The target is a phage tail assembly protein from Listeria: MEIRLMKENEKQGVLYKKNKTTMFDAMVGMEYNIRQVERFAGKDEMELTNTYEGIMLQMEGTKDAAKFLVTAFDNQFSVDDVLKGITREDFAGVVNGVLFEVMGGNTDETKKEQK

The starting antibody Fv, numbered sequentially along each chain: VH: QVQLVQSGAEVKKPGASVKVSCKGSGYSFTNSDMHWVRQAPGQRLEWIGEIDLGNGDTRYNQKFKGRVTLTVDISASTAYMELSSLRSEDTAVYYCAREYNYFIPLGIWGQGTLVTVSS VL: DVVMTQSPLSLPVTPGEPASISCRSSQSLILNEFFSFLNWYLQKPGQSPQLLIYGGSYRFSGVPDRFSGSGSGTDFTLKISRVEAEDVGVYYCMQFFQSPYTFGQGTKVEIK

The predicted pose of the binder on its target:
Amino acid sequence: MEIRLMKENEKQGVLYKKNKTTMFDAMVGMEYNIRQVERFAGKDEMELTNTYEGIMLQMEGTKDAAKFLVTAFDNQFSVDDVLKGITREDFAGVVNGVLFEVMGGNTDETKKEQK
Amino acid sequence: QVQLVQSGAEVKKPGASVKVSCKGSGYSFTNSDMHWVRQAPGQRLEWIGEIDLGNGDTRYNQKFKGRVTLTVDISASTAYMELSSLRSEDTAVYYCAREYNYFIPLGIWGQGTLVTVSS
Amino acid sequence: DVVMTQSPLSLPVTPGEPASISCRSSQSLILNEFFSFLNWYLQKPGQSPQLLIYGGSYRFSGVPDRFSGSGSGTDFTLKISRVEAEDVGVYYCMQFFQSPYTFGQGTKVEIK
């Protein structure tokens, strides 16, 4: 699996690779997934978008997703590198793609085509 | 607690179409799908299909392919299911249900929309 | 399609006693030793289904710890350690190993 992070003075960004995932990576992915469920499950959309507490939950969730990426790539970059190196529009897709891969999913097929 | 909010009950004649809306809320950190499921009286739940709320990509149960269309209005956080060429056996409660992520589909459900098809 | 078979289809229970519901799939649902493509739902009278257990064994947020899911491969069990009056309704298992996603027949739990 691979991730490209935008960096100052790096026109094409920096590419980071992980050649094989382990059972440890699957555990990290599952633990991250459980934490996000607990953080957001059952929360009112109005609460999440219109309150200080809801905004703080979203910020915590974003930082946790960034920490997940750092751990999944063996600490080759920092949380700050992630938060500055991925556009807002791409962030969720990158996180979900890495989660799917470390859990043992088929990266060439979406879950919509799972067997 | 806020759930997905669906449009009201509908009564249709055979051969007509119905369009059910589902207004939801989303997690900003995950791509998510909206699923559609129906339950005819006294029968099990039956999966109709899903739509990716981020890009509009769809996947249908082949039983309904050709009669069902799923769409989304991203700016309004609203998904739609349209079922055409209605028959009496399409009488059911229709649910939308949203995923939390790839591994937790159908996590939050709408209240259901009764569609009655009678001649 | 993956066929999901529940038993029993009707389960009268006395409050405070345990309940157990079986779900069998026509194919293995295992992803890895932490996760299976199987969820459990409760549909209370007059309500929409609600998620109880995801991934075979994980309680969804807010679900009481008297509910537990277990099983592997093709055989799954939902247990309620002490049934309460609010637990009445129809319980469904659902597979999402492959399209189309399919549900069991349902198990109606009633207070006798």

All structures and outcomes described here come from computation, and none has been measured.

## Mutant 1: VL F37Y

VL F37Y ranks about level with the starting design, which is retained. In CDR-L1, phenylalanine rests against target Gln114, whereas tyrosine only grazes target Gly105. The added hydroxyl appears to find no useful partner.

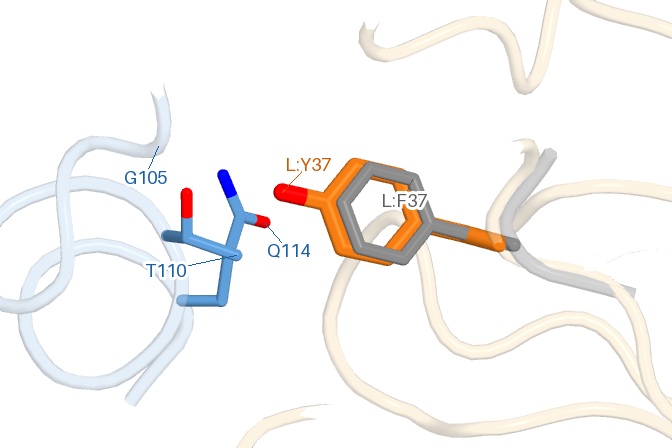
VL F37Y, with the old side chain gray, the new one orange, and target Gly105, Thr110 and Gln114 blue. These views use one predicted model apiece and draw its polar contacts as dashes; only those that persist from model to model count as bonds in the text.

## Mutant 2: VH Y100F

VH Y100F is predicted to stabilize the complex and is carried forward. The CDR-H3 tyrosine contacts target Ala41, while phenylalanine lies along target Gln36, Val37, Phe40 and Ala41. Removing the hydroxyl probably lets the ring settle onto this largely nonpolar patch. Elsewhere, VH Val2 meets target Lys43, and VH Tyr27 leaves target Leu48.

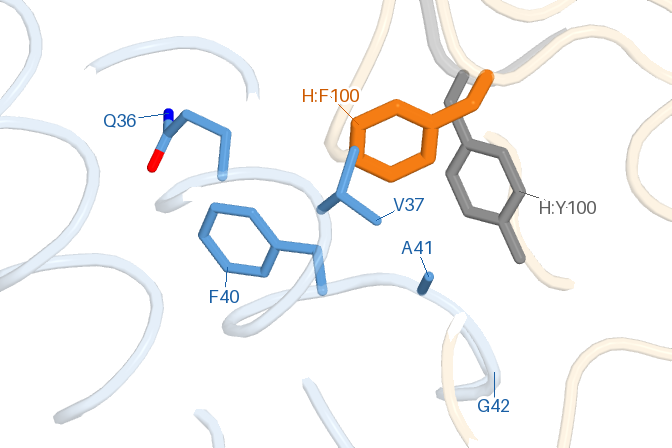
VH Y100F beside target Gln36, Val37, Phe40 and Ala41.

## Mutant 3: VL F34L+F97K

VL F34L+F97K ranks higher and becomes the best design so far. In CDR-L1, Leu34 keeps the ring's contacts with target Met23 and Met27 and adds Ala26, suggesting that a branched side chain fits this helix well. In CDR-L3, Phe97 leans on target Glu109, but Lys97 hardly reaches it despite the complementary charge. The swaps arrive together, so neither can claim the gain.

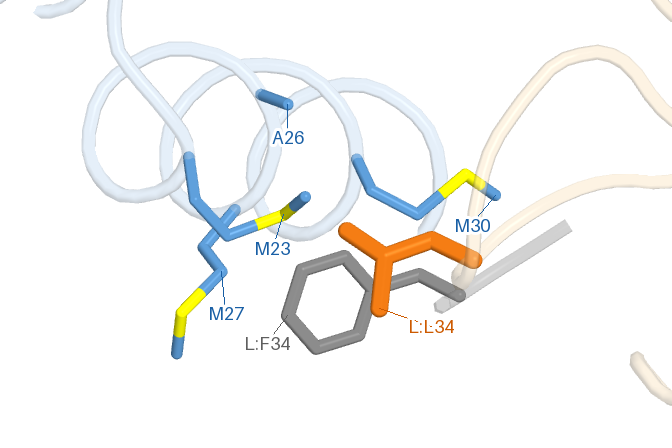
VL F34L with target Met23, Ala26, Met27 and Met30.

## Mutant 4: VH F29H

VH F29H leaves the ranking essentially unchanged and is not kept. Phenylalanine in CDR-H1 touches target Phe40, while the more polar histidine makes no lasting contact. This aromatic pairing seems to contribute little at this stage.

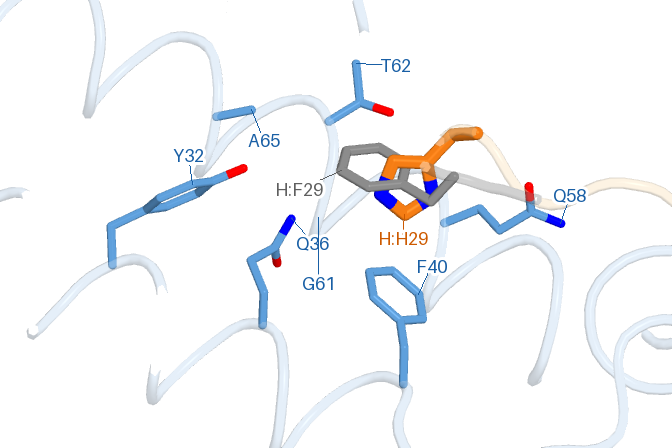
VH F29H near target Phe40, Gln58 and Thr62.

## Mutant 5: VH F103L

With VH F103L the design ranks higher, and the swap stays. Both side chains sit against target Leu99, Phe100 and Met103. Meanwhile, hydrogen bonds appear between the VH Tyr102 backbone and target Asn96, and between VL Ser61 and the target Ala41 backbone, though VL Glu33 leaves target Met23. The smaller leucine may let CDR-H3 seat better while still covering the hydrophobic patch.

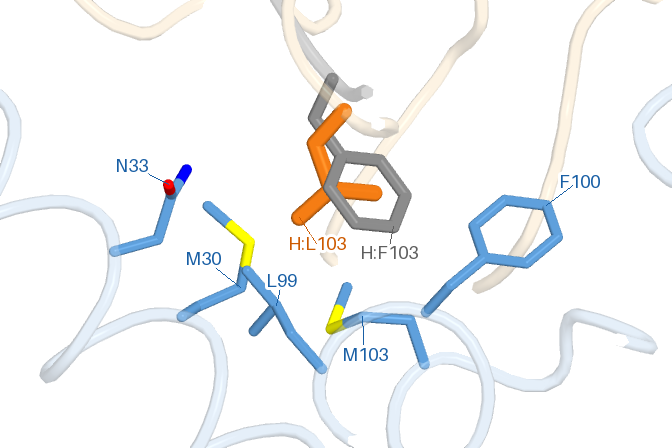
VH F103L against target Leu99, Phe100 and Met103.

## Mutant 6: VL L31Y+K97Y

VL L31Y+K97Y ranks far lower than the best design so far and is dropped. Beforehand, VL Leu31 nestles against target Met103 and Gly104, and VL Lys97 has no persistent partner. The mutant cannot be placed reliably on the target, so its contacts offer no explanation. Crowding by the larger ring at VL position 31 is only a possibility.

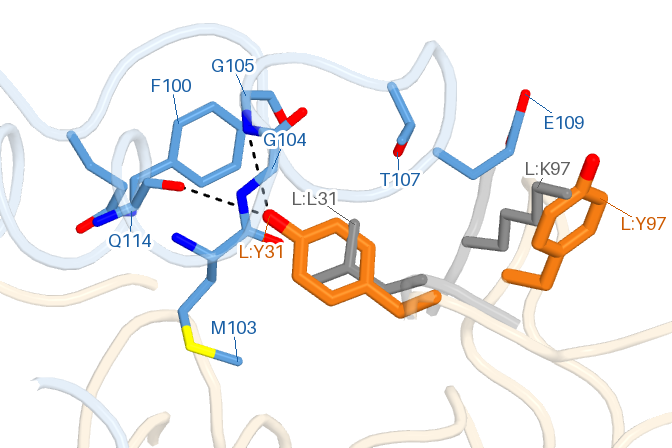
VL L31Y+K97Y with target Met103, Gly104 and Glu109.

## Mutant 7: VH N101L + VL N32L

VH N101L + VL N32L is predicted to destabilize the complex greatly, so both asparagines remain. VH Asn101 hydrogen-bonds to target Asn33, and VL Asn32 to the target Met103 backbone. Leucine side chains cannot do this: VH Leu101 instead touches target Gln36 and Val37, and VL Leu32 touches target Ala26 and Met103. Other losses include the bond from the VH Tyr102 backbone to target Asn96. Nonpolar contact apparently fails to replace these polar links, though the cost of each swap is unresolved.

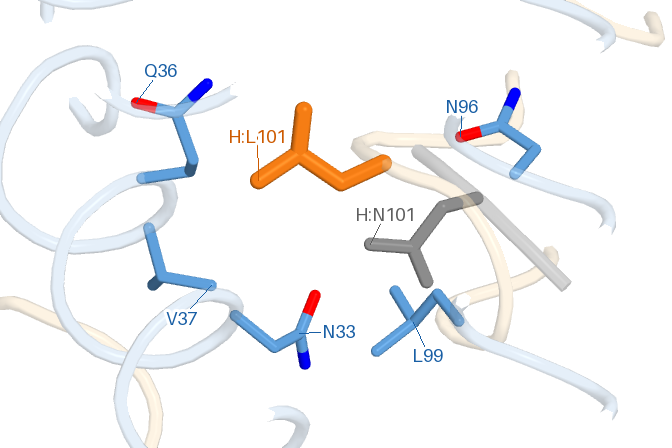
VH N101L among target Asn33, Gln36, Val37 and Asn96.

## Mutant 8: VH E99D+F100S

VH E99D+F100S ranks much lower and is set aside. VH Glu99 forms a salt bridge with target Lys111, and VH Phe100 covers the target patch around Val37 and Phe40. Neither replacement holds a contact, and the binder shifts on the target. Aspartate keeps the charge but may be too short, while serine offers little nonpolar surface.

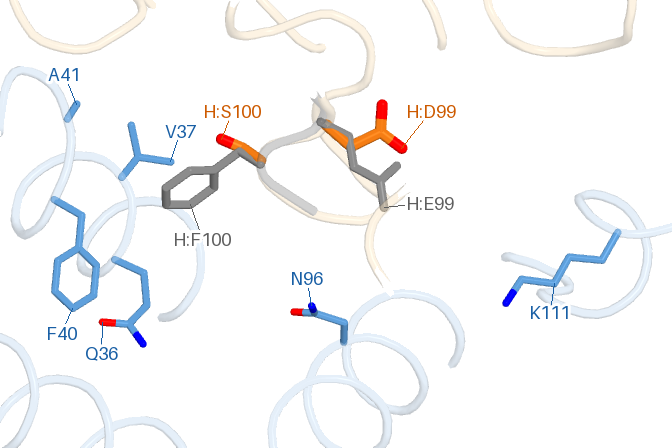
VH E99D+F100S with target Val37, Phe40, Ala41 and Lys111.

## Mutant 9: VH E99Q+F100P

A large destabilization is predicted for VH E99Q+F100P, which is discarded. The salt bridge to target Lys111 and the ring's packing again vanish, with no stable contact from either new residue. Glutamine has glutamate's length without its charge, and proline constrains the backbone. Either change could be responsible, since these positions again vary together.

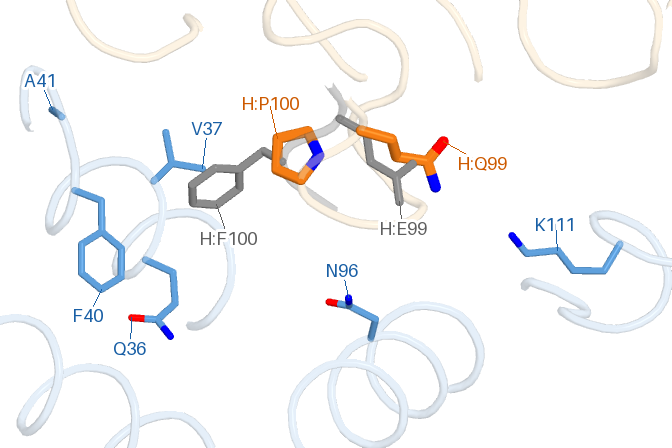
VH E99Q+F100P near target Gln36, Val37, Phe40 and Lys111.

## Mutant 10: VH L103N

VH L103N ranks far lower, so leucine stays. Leucine lies against target Leu99, Phe100 and Met103, whereas the asparagine mutant has no dependable modelled arrangement. Asparagine is similar in size but polar. As phenylalanine is also tolerated here, the likely requirement is hydrophobic character.

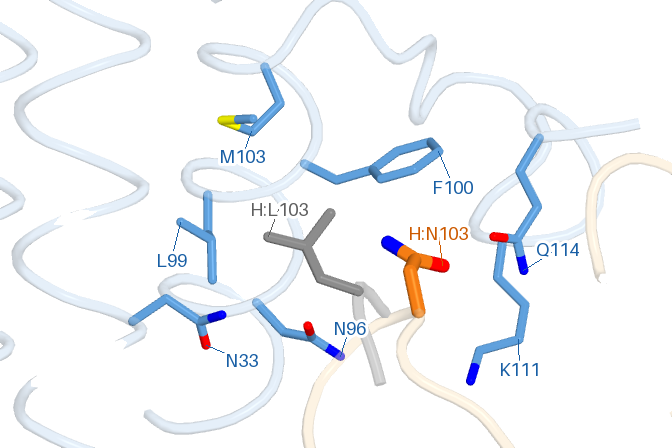
VH L103N, laid onto the earlier design's pose, with target Leu99, Phe100 and Met103.

## Mutant 11: VL F37Q+Y101R

VL F37Q+Y101R is predicted to stabilize the complex, giving a new best design so far. By now, neither original ring contacts the target consistently. VL Gln37 just brushes target Phe100, and VL Arg101 has no regular target partner. The gains appear in VH: Glu50 forms a salt bridge with target Lys112, Asp52 presses against that lysine, and Asp57 meets target Glu113. An indirect adjustment of the VH loops is plausible, but the contacts do not show how it would arise or which swap matters.

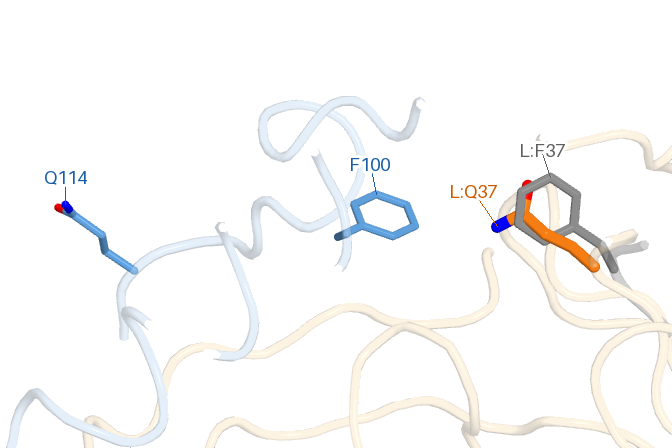
VL F37Q beside target Phe100 and Gln114.

## Mutant 12: VH N101G

With VH N101G the design ranks much lower, and the swap is rejected. Glycine loses asparagine's hydrogen bond to target Asn33 and only skims target Asn96. The bond from the VH Tyr102 backbone to target Asn96 also goes, as in mutant 7. This single swap suggests that VH Asn101 both grips the target and positions the neighbouring backbone.

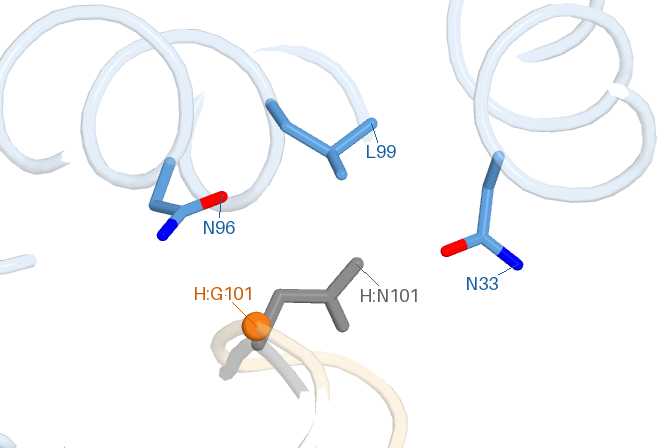
VH N101G with target Asn33, Asn96 and Leu99.

## Mutant 13: VH Y27L

VH Y27L makes no appreciable difference to the ranking, and tyrosine is retained. The CDR-H1 ring touches target Glu45 and Thr49, while leucine reaches only Thr49. VL Leu31 gains contact with target Gly104, and VH Glu50 loses its salt bridge to target Lys112. These changes may be minor or may offset one another.

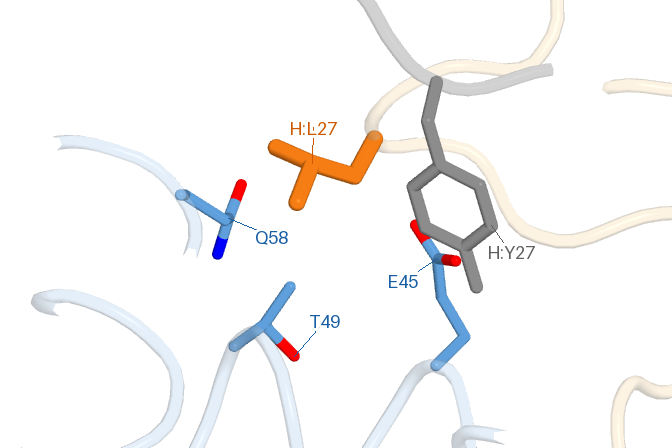
VH Y27L, with the old binder laid onto the new pose, near target Glu45, Thr49 and Gln58.

## Mutant 14: VH Y102N + VL L34M

VH Y102N + VL L34M ranks lower and is not adopted. VH Tyr102 spreads over target Asn96, Gly97, Phe100 and Thr110, with its backbone bonded to Asn96. Asparagine bonds to the target Asn96 backbone but keeps only the packing against target Phe100. VL Met34 retains target Ala26 and Met27 and loses Met23. Reduced coverage at either site could explain the decline.

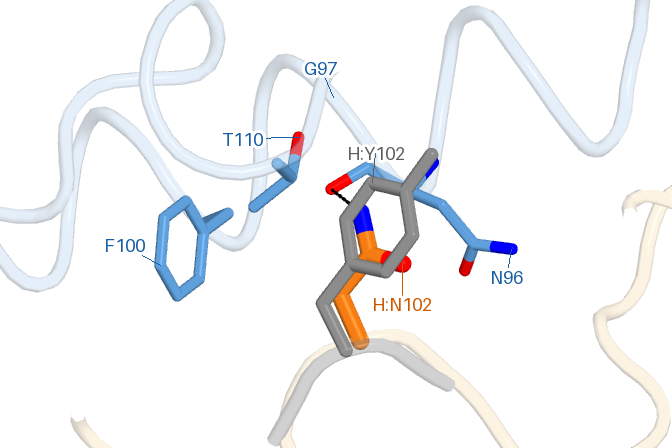
VH Y102N with target Asn96, Gly97, Phe100 and Thr110.

## What this target wants from a binder

Mutant 11 is the best design overall and ranks far higher than the start. It carries VH Y100F+F103L and VL F34L+F37Q+F97K+Y101R.

Its sequence: VH: QVQLVQSGAEVKKPGASVKVSCKGSGYSFTNSDMHWVRQAPGQRLEWIGEIDLGNGDTRYNQKFKGRVTLTVDISASTAYMELSSLRSEDTAVYYCAREFNYLIPLGIWGQGTLVTVSS VL: DVVMTQSPLSLPVTPGEPASISCRSSQSLILNELFSQLNWYLQKPGQSPQLLIYGGSYRFSGVPDRFSGSGSGTDFTLKISRVEAEDVGVYYCMQFKQSPRTFGQGTKVEIK

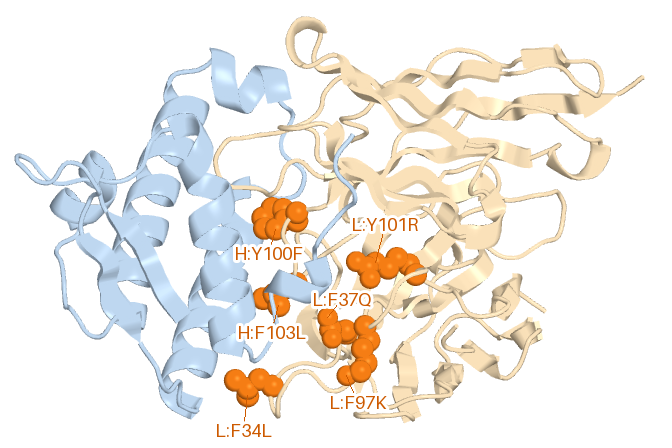
The final complex, with the target pale blue, the binder pale orange and side chains that differ from the start as orange spheres.

The predictions favor a CDR-H3 that combines nonpolar packing with specific hydrogen bonds. Single swaps in VH give the clearest evidence: phenylalanine over tyrosine at 100, asparagine at 101 facing target Asn33, and leucine at 103 against target Leu99, Phe100 and Met103.

Paired swaps give less certain support for keeping VH Glu99 and Tyr102, and for VL Leu31, Asn32 and Leu34 along the target's methionine-rich surface. VL Lys97, Gln37 and Arg101 are likewise favored only in combination. In the final model, acidic VH Asp33, Glu50 and Asp52 gather around target Lys112. VH positions 27 and 29 tolerate the swaps tried.

The predictions disfavor a polar residue like asparagine at VH 103, loss of the amide at VH 101, and replacing VH Glu99 and Phe100 together. They also weigh against paired tyrosines at VL 31 and 97.